Engineer: The target is the RNA-binding protein Hfq: MAGERAQNLQDTFLNHVRKNKIPLTIFLVNGVKLQGVVTWFDNFCVLLRRDGHSQLVYKHAISTIMPGHPVQLFEPDETAEKA

The starting minibinder is: SIEELKEEVLRIANESLEDLYKQGRMTEEQKEKVLSGVREIVEEAEDPRWLRDMIKLLRFQARIRKAAQQ

Analyst: All structures and binding effects here come from computation, not measurement.

Engineer: What does Lys56→Arg + Leu57→Pro + Arg63→Val do in the binder's third helix?

Analyst: Predicted affinity falls. Leu57 lies against target Phe13, Pro67 and Val71, whereas proline keeps only Phe13. Arg56 lacks the lysine's salt bridge to target Glu75, while Val63 gains target Ala6. Proline may also strain the helix, but its share cannot be separated. The starting sequence remains the working design.

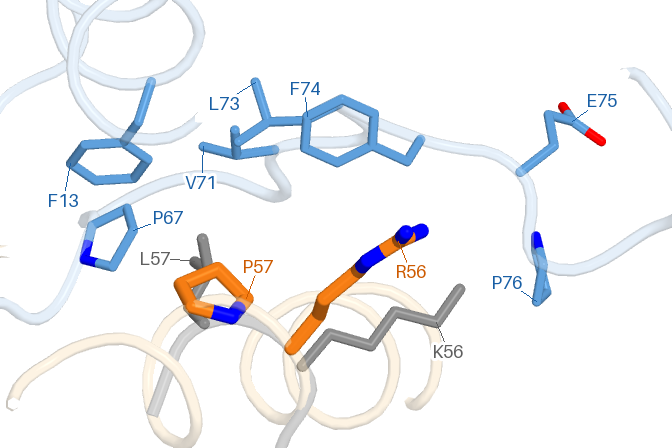
Leu57→Pro and Lys56→Arg near target Phe13, Pro67 and Glu75, with old side chains gray, new ones orange and target residues blue. Each close-up shows one of several predicted models, with close polar atoms joined by dashes; the text goes by what most predictions agree on, which may be fewer bonds.

Engineer: And Arg49→Lys + Asp53→Met + Lys56→Tyr, in the same helix?

Analyst: That is predicted to be neutral, and is not kept. Met53 trades the aspartate's hydrogen bonds to the backbone of target Val71 and Gln72 for nonpolar contact with Pro67 and Val71. Tyr56 keeps target Phe74 without the salt bridge, and Lys49 has no lasting partner. The gains may offset the losses.

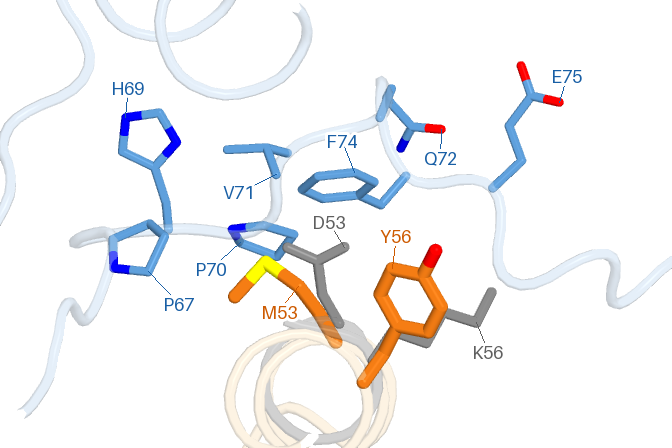
Asp53→Met and Lys56→Tyr beside target Pro67, Val71 and Phe74.

Engineer: How about Val34→Ser + Asp53→Thr + Leu57→Val, across the second and third helices?

Analyst: It is a poorer predicted binder. Ser34 only grazes target Phe27 and Gly31, where valine sat snugly. Thr53 loses the hydrogen bond to target Gln72, and Val57 no longer reaches target Val71. Any of these losses could contribute.

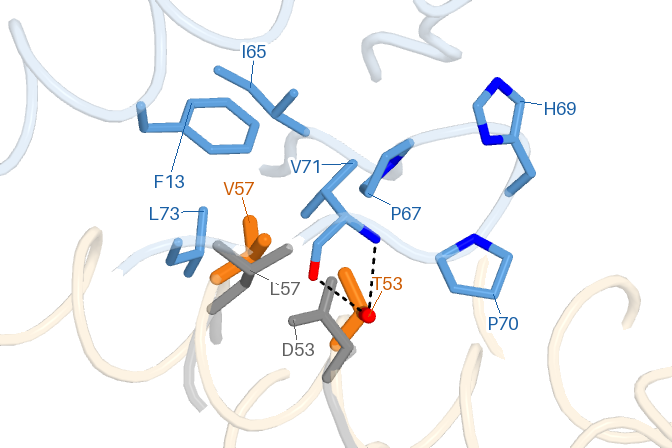
Leu57→Val and Asp53→Thr with target Phe13, Pro67 and Val71.

Engineer: What happens with Gln30→Val + Phe60→Ile + Ile64→Leu, in those same helices?

Analyst: Predicted affinity rises, and this becomes the working design. Val30 keeps the contact with target Asn30. Ile60 gives up target Leu73 and gains Ala6, retaining Leu9, Gln10 and Phe74. Leu64 extends its position's reach from target Gln10 to Ala6 and Gln7. These aliphatic side chains may fit the target's N-terminal helix better, though no substitution is isolated.

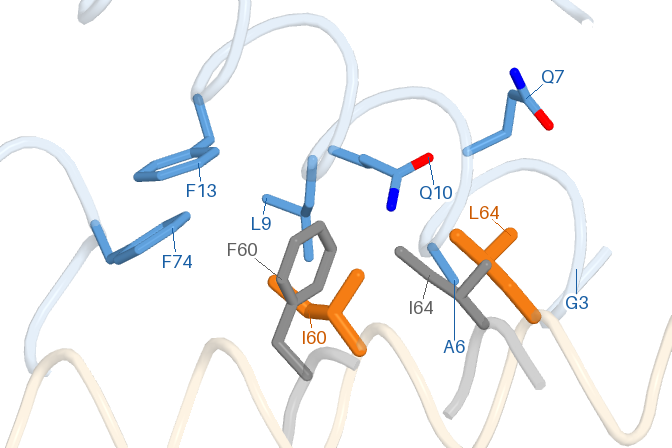
Phe60→Ile and Ile64→Leu beside target Ala6, Gln7, Leu9 and Gln10.

Engineer: From there, what of Arg49→His + Arg63→Ile + Leu64→Phe in the third helix?

Analyst: It comes out behind in the prediction. His49 loses the arginine's hydrogen bond to target Gln72 and only brushes Pro70. Ile63 settles against target Ala6, but Phe64 keeps only Gln10, and binder Ile60 loses target Ala6 and Gln10. The ring may be too bulky here, or the missing arginine may matter more.

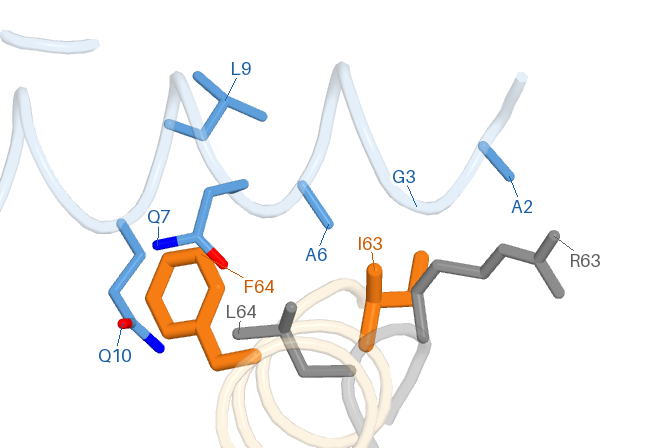
Leu64→Phe and Arg63→Ile near target Ala6, Gln7 and Gln10.

Engineer: How does Trp50→Tyr + Lys56→Ile + Gln61→Glu fare, along that helix?

Analyst: The combination is predicted to be harmful. Tyr50 preserves the hydrogen bond to the backbone of target Pro67 but loses Met66, which the larger tryptophan reaches. Ile56 still meets target Phe74, and Glu61 puts a charge loosely beside target Ser63, Thor64 and Ile65. The smaller ring and the new charge are both plausible costs.

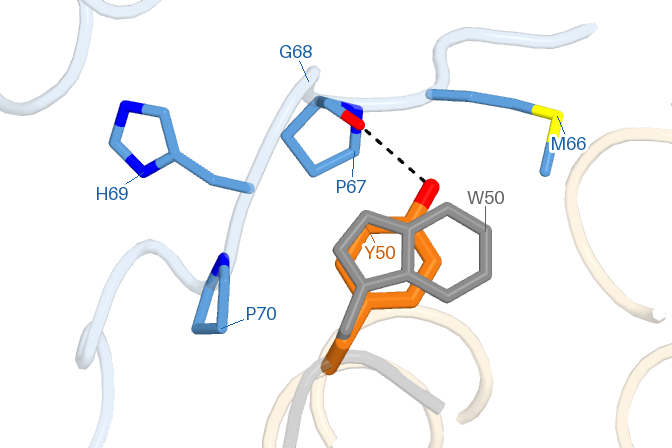
Trp50→Tyr with target Met66, Pro67, His69 and Pro70.

Engineer: What about Leu57→Met alone, midway along the third helix?

Analyst: Predicted affinity drops. Methionine keeps target Phe13 and Phe74 but exchanges Pro67 for Ile65. Being hydrophobic is apparently not enough: branched leucine may fill this space better than a more flexible, unbranched chain.

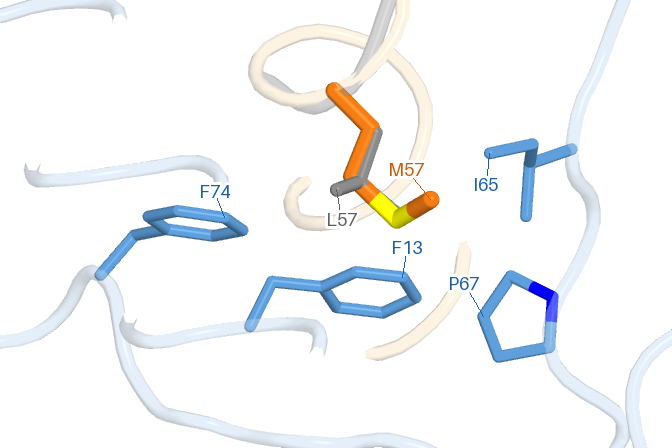
Leu57→Met among target Phe13, Ile65, Pro67 and Phe74.

Engineer: And Asp47→Ala + Leu57→Met + Leu64→Asp, which also involves the loop before that helix?

Analyst: This is a far poorer predicted binder. Ala47 loses target Pro70, Met57 retains only target Phe13, and Asp64 only target Ala6. Binder Trp50 and Asp53 also lose hydrogen bonding to the target backbone. The fall exceeds that with methionine alone, perhaps because a short, charged residue at 64 cannot replace leucine's nonpolar surface, though the loop substitution may contribute.

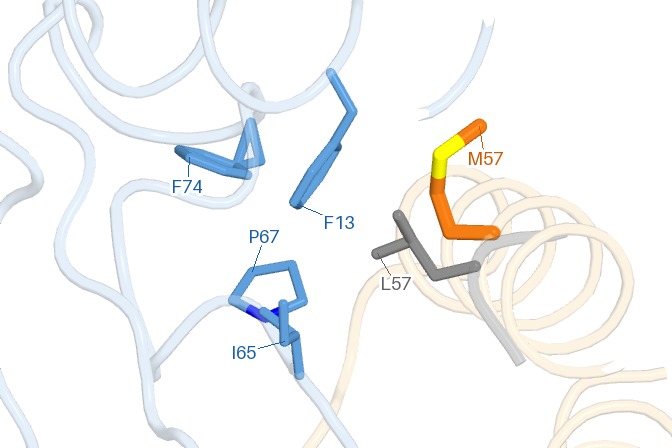
Leu57→Met shown with target Phe13, Ile65, Pro67 and Phe74.

Engineer: What comes of Leu20→Val + Ile60→Thr + Arg63→Glu, in the first and third helices?

Analyst: Together they are predicted to be deleterious. Leu20 rests against target Val29 and Ser63, while the shorter valine scarcely reaches Val29. Thr60 keeps target Ala6 but loses Leu9, Gln10 and Phe74. Glu63 stays as peripheral as the arginine. Reduced hydrophobic coverage is a likely explanation.

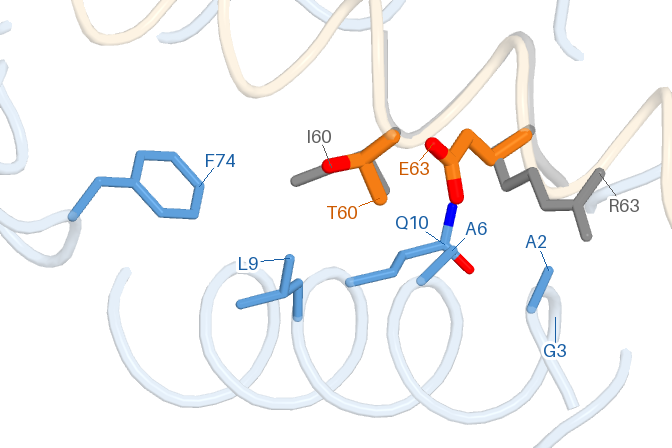
Ile60→Thr and Arg63→Glu near target Ala6, Leu9, Gln10 and Phe74.

Engineer: What does Leu20→Tyr do by itself?

Analyst: It is predicted to be harmless, with no clear gain, so the working design keeps leucine. Tyrosine maintains contact with target Val29 and Ser63 and adds a hydrogen bond to the backbone of Ile62. Meanwhile, binder Arg65 loses its bond to the backbone of target Ser63, which may cancel the benefit.

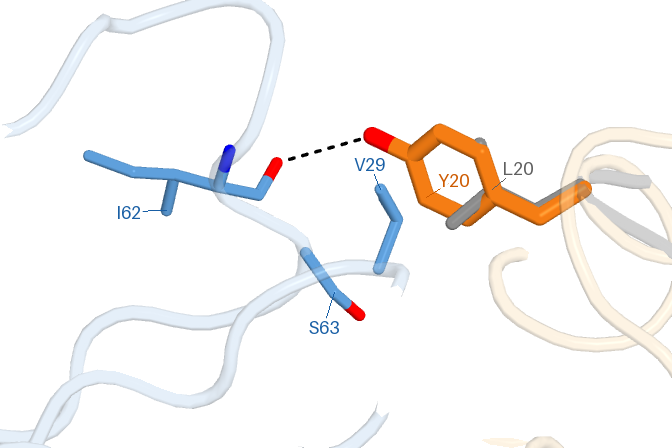
Leu20→Tyr beside target Val29, Ile62 and Ser63.

Engineer: And Asp53→Ala, in the third helix?

Analyst: Predicted affinity falls. Aspartate hydrogen-bonds to the backbone of target Val71 and Gln72, which alanine's methyl group cannot do, and binder Arg49 also slips off target Pro70. A carboxylate suits exposed backbone NH groups. The earlier design with methionine lost these bonds too, but had added nonpolar contact that may have compensated.

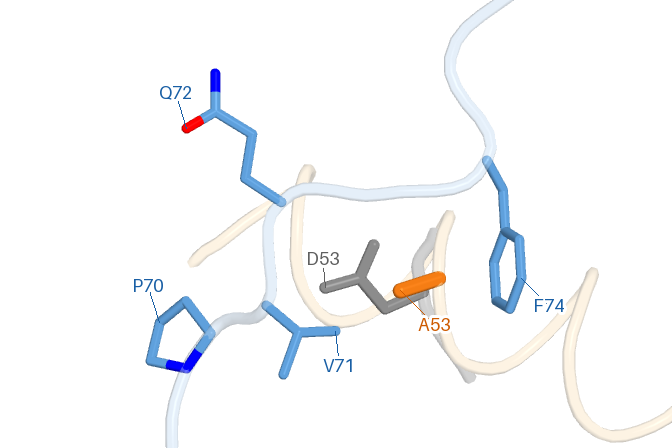
Asp53→Ala with target Pro70, Val71 and Gln72.

Engineer: How about Met26→Tyr, in the loop after the first helix?

Analyst: That is predicted to be strongly deleterious. Tyrosine keeps target Val29 and even adds a hydrogen bond to Ser63, but binder Arg25 loses its close fit with target His60, as does binder Ile60 with target Gln10. The rigid ring may shift how the binder sits, although the contacts do not explain so large a fall.

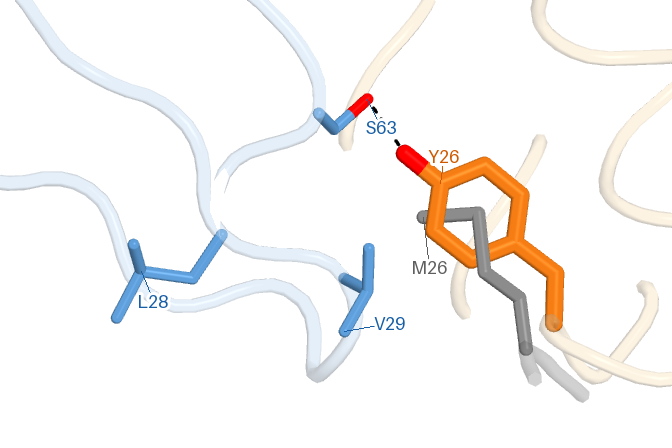
Met26→Tyr near target Leu28, Val29 and Ser63.

Engineer: What is the effect of Gln61→Met, in the third helix?

Analyst: The design comes out behind in the prediction. Methionine lies more firmly against target Thor64 and Ile65 than glutamine does, and binder Met54 gains target Pro67. However, binder Leu57 loses that proline and binder Arg49 loses target Pro70. A closer local fit may come at the expense of other positions.

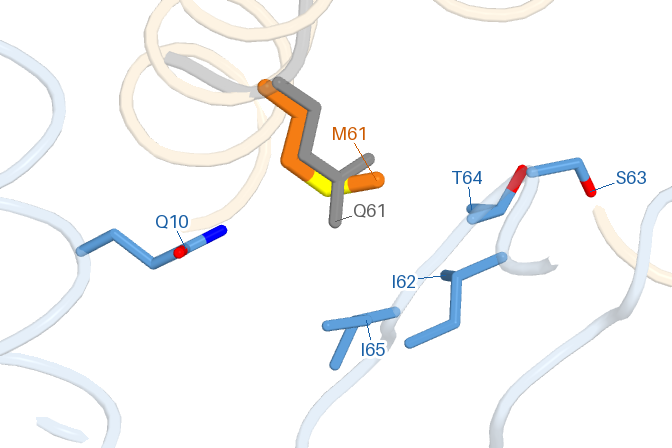
Gln61→Met beside target Ser63, Thor64 and Ile65.

Engineer: And Ala13→Gln, in the first helix?

Analyst: It is predicted to be beneficial and joins the working design. Alanine has no stable contact, whereas glutamine reaches target Thor64, lying against it and forming a hydrogen bond. Binder Gln61 also gains bonds to the backbone of target Ile62 and Ser63. A longer, polar side chain seems to bridge a gap to this strand.

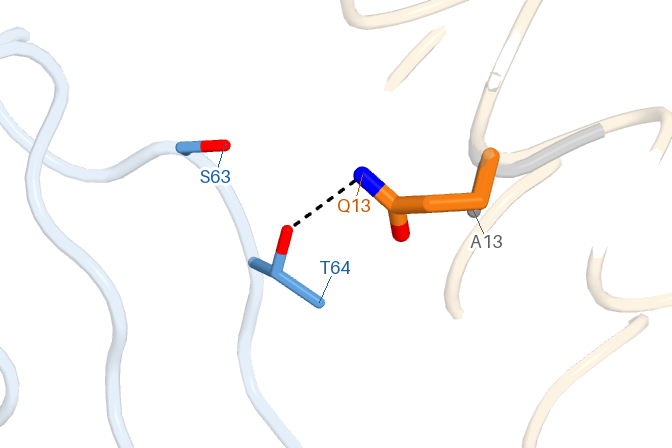
Ala13→Gln with target Ser63 and Thor64.

Engineer: What about Val34→Ile + Glu43→Asp + Trp50→Tyr, in the second and third helices?

Analyst: The result is a poorer predicted binder. Ile34 adds target Gly31 to its Phe27 contact, and position 43 stays off the interface. Tyr50 again loses target Met66, and binder Gln61 loses its bond to target Ser63. Both designs with Tyr50 fall behind, which suggests a preference for tryptophan without isolating it.

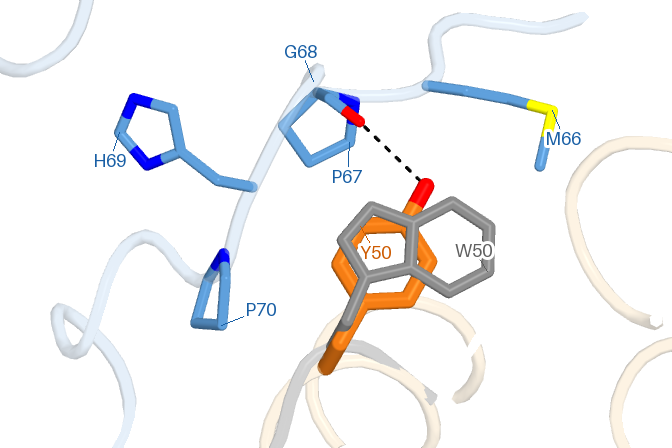
Trp50→Tyr beside target Met66, Pro67 and Pro70.

Engineer: How does Leu20→Tyr + Val34→Ile + Lys56→Ile fare, with a substitution in each helix?

Analyst: It comes out ahead in the prediction and becomes the working design. Tyr20 adds its hydrogen bond to the backbone of target Ile62, the larger Ile34 spans target Phe27 and Gly31, and Ile56 keeps target Phe74. Binder Lys33 gains a bond to the backbone of target Gly31, and bonding around target Gln72 rearranges. Tyr20 alone was neutral in an earlier background, so the gain may depend on the other substitutions or on the combination.

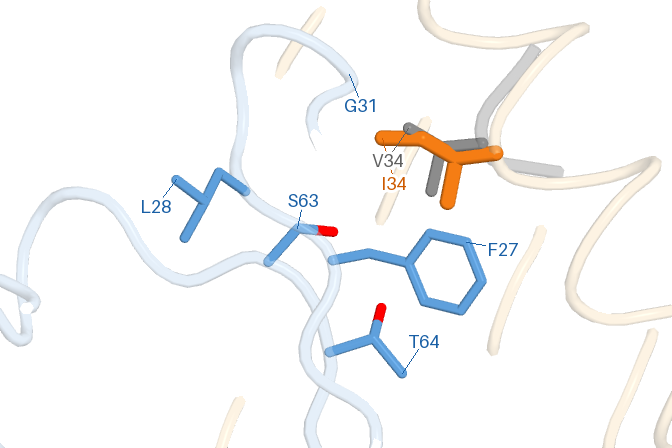
Val34→Ile near target Phe27, Leu28 and Gly31.

Engineer: What does Lys33→Ile do in the second helix?

Analyst: Predicted affinity is about unchanged, and lysine stays. Isoleucine loses the hydrogen bond to the backbone of target Gly31 and only skims that residue. The bond therefore seems to contribute little, perhaps because water competes for it.

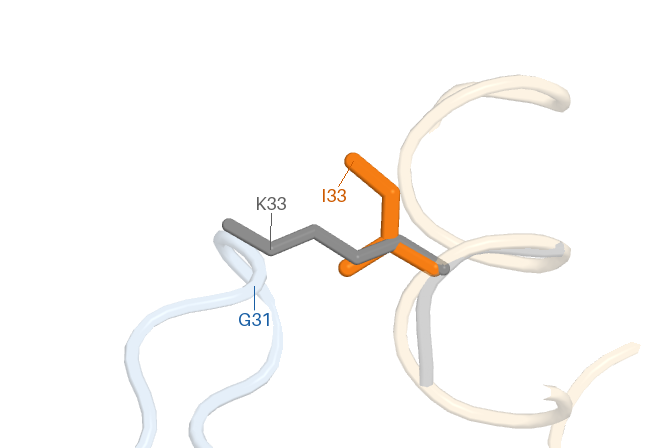
Lys33→Ile beside target Gly31.

Engineer: And Val38→Trp, farther along that helix?

Analyst: Predicted affinity falls sharply. Valine nestles against target Phe27 and Met66, while tryptophan leaves Phe27 for Thor64. Binder Lys33 loses its bond to target Gly31, and binder Arg49 and Asp53 lose bonds to target Gln72. Such scattered losses suggest that the large ring wedges the surfaces apart.

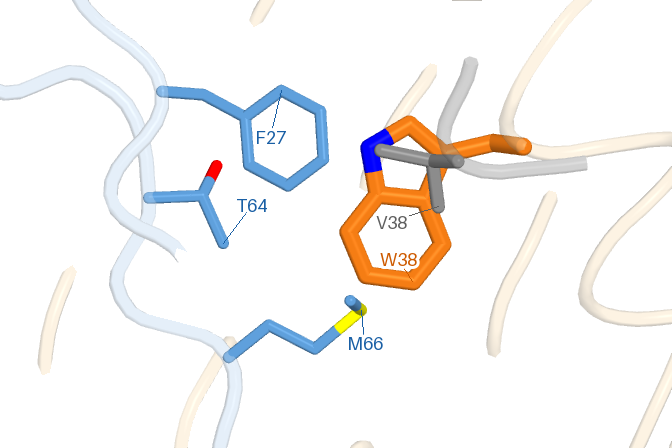
Val38→Trp among target Phe27, Thor64 and Met66.

Engineer: Which design is best overall?

Analyst: The working design carrying Ala13→Gln + Leu20→Tyr + Gln30→Val + Val34→Ile + Lys56→Ile + Phe60→Ile + Ile64→Leu. It is a far better predicted binder than the start, and its interface is modelled with confidence.

Its sequence is: SIEELKEEVLRIQNESLEDYYKQGRMTEEVKEKILSGVREIVEEAEDPRWLRDMIILLRIQARLRKAAQQ

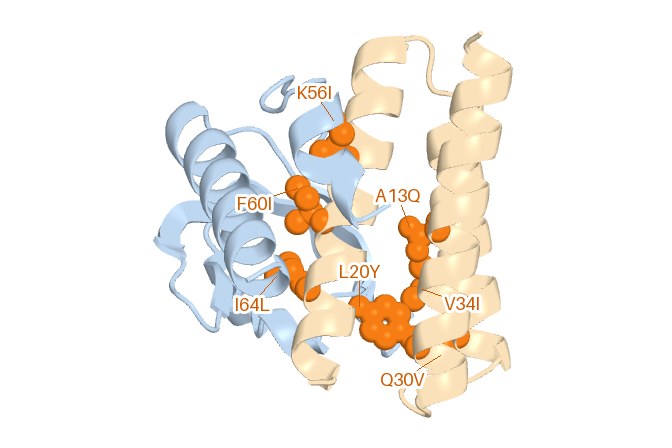
The whole final complex, with the target pale blue, the binder pale orange and side chains that differ from the start as orange spheres.

Engineer: So what does Hfq want from a binder?

Analyst: The predictions favor branched aliphatic side chains of closely matched size. Binder Leu57 meets target Phe13 and Pro67, binder Ile60 and Leu64 cover the target helix from Ala6 to Gln10, and binder Ile34, Val38 and Ile41 cover the patch around target Phe27 and Met66. Aromatic rings have a place at binder Trp50, over target Met66, His69 and Pro70, and at binder Tyr20, beside target Val29. Several of these preferences rest on combined substitutions and are less certain.

They also favor polar groups that reach a partner: binder Gln13 to target Thor64, and binder Asp53 and Gln61 to the target backbone. Binder position 33 appears tolerant, and position 56 keeps its contact with target Phe74 through varied side chains.

The predictions most clearly disfavor tryptophan at binder position 38 and tyrosine in place of the flexible Met26, followed by methionine at 57 or 61 and alanine at 53. More tentatively, they argue against proline or valine at 57, tyrosine at 50, threonine at 60, and aspartate or phenylalanine at 64. An added contact does not by itself raise predicted affinity, so each is best weighed against what the rest of the interface loses.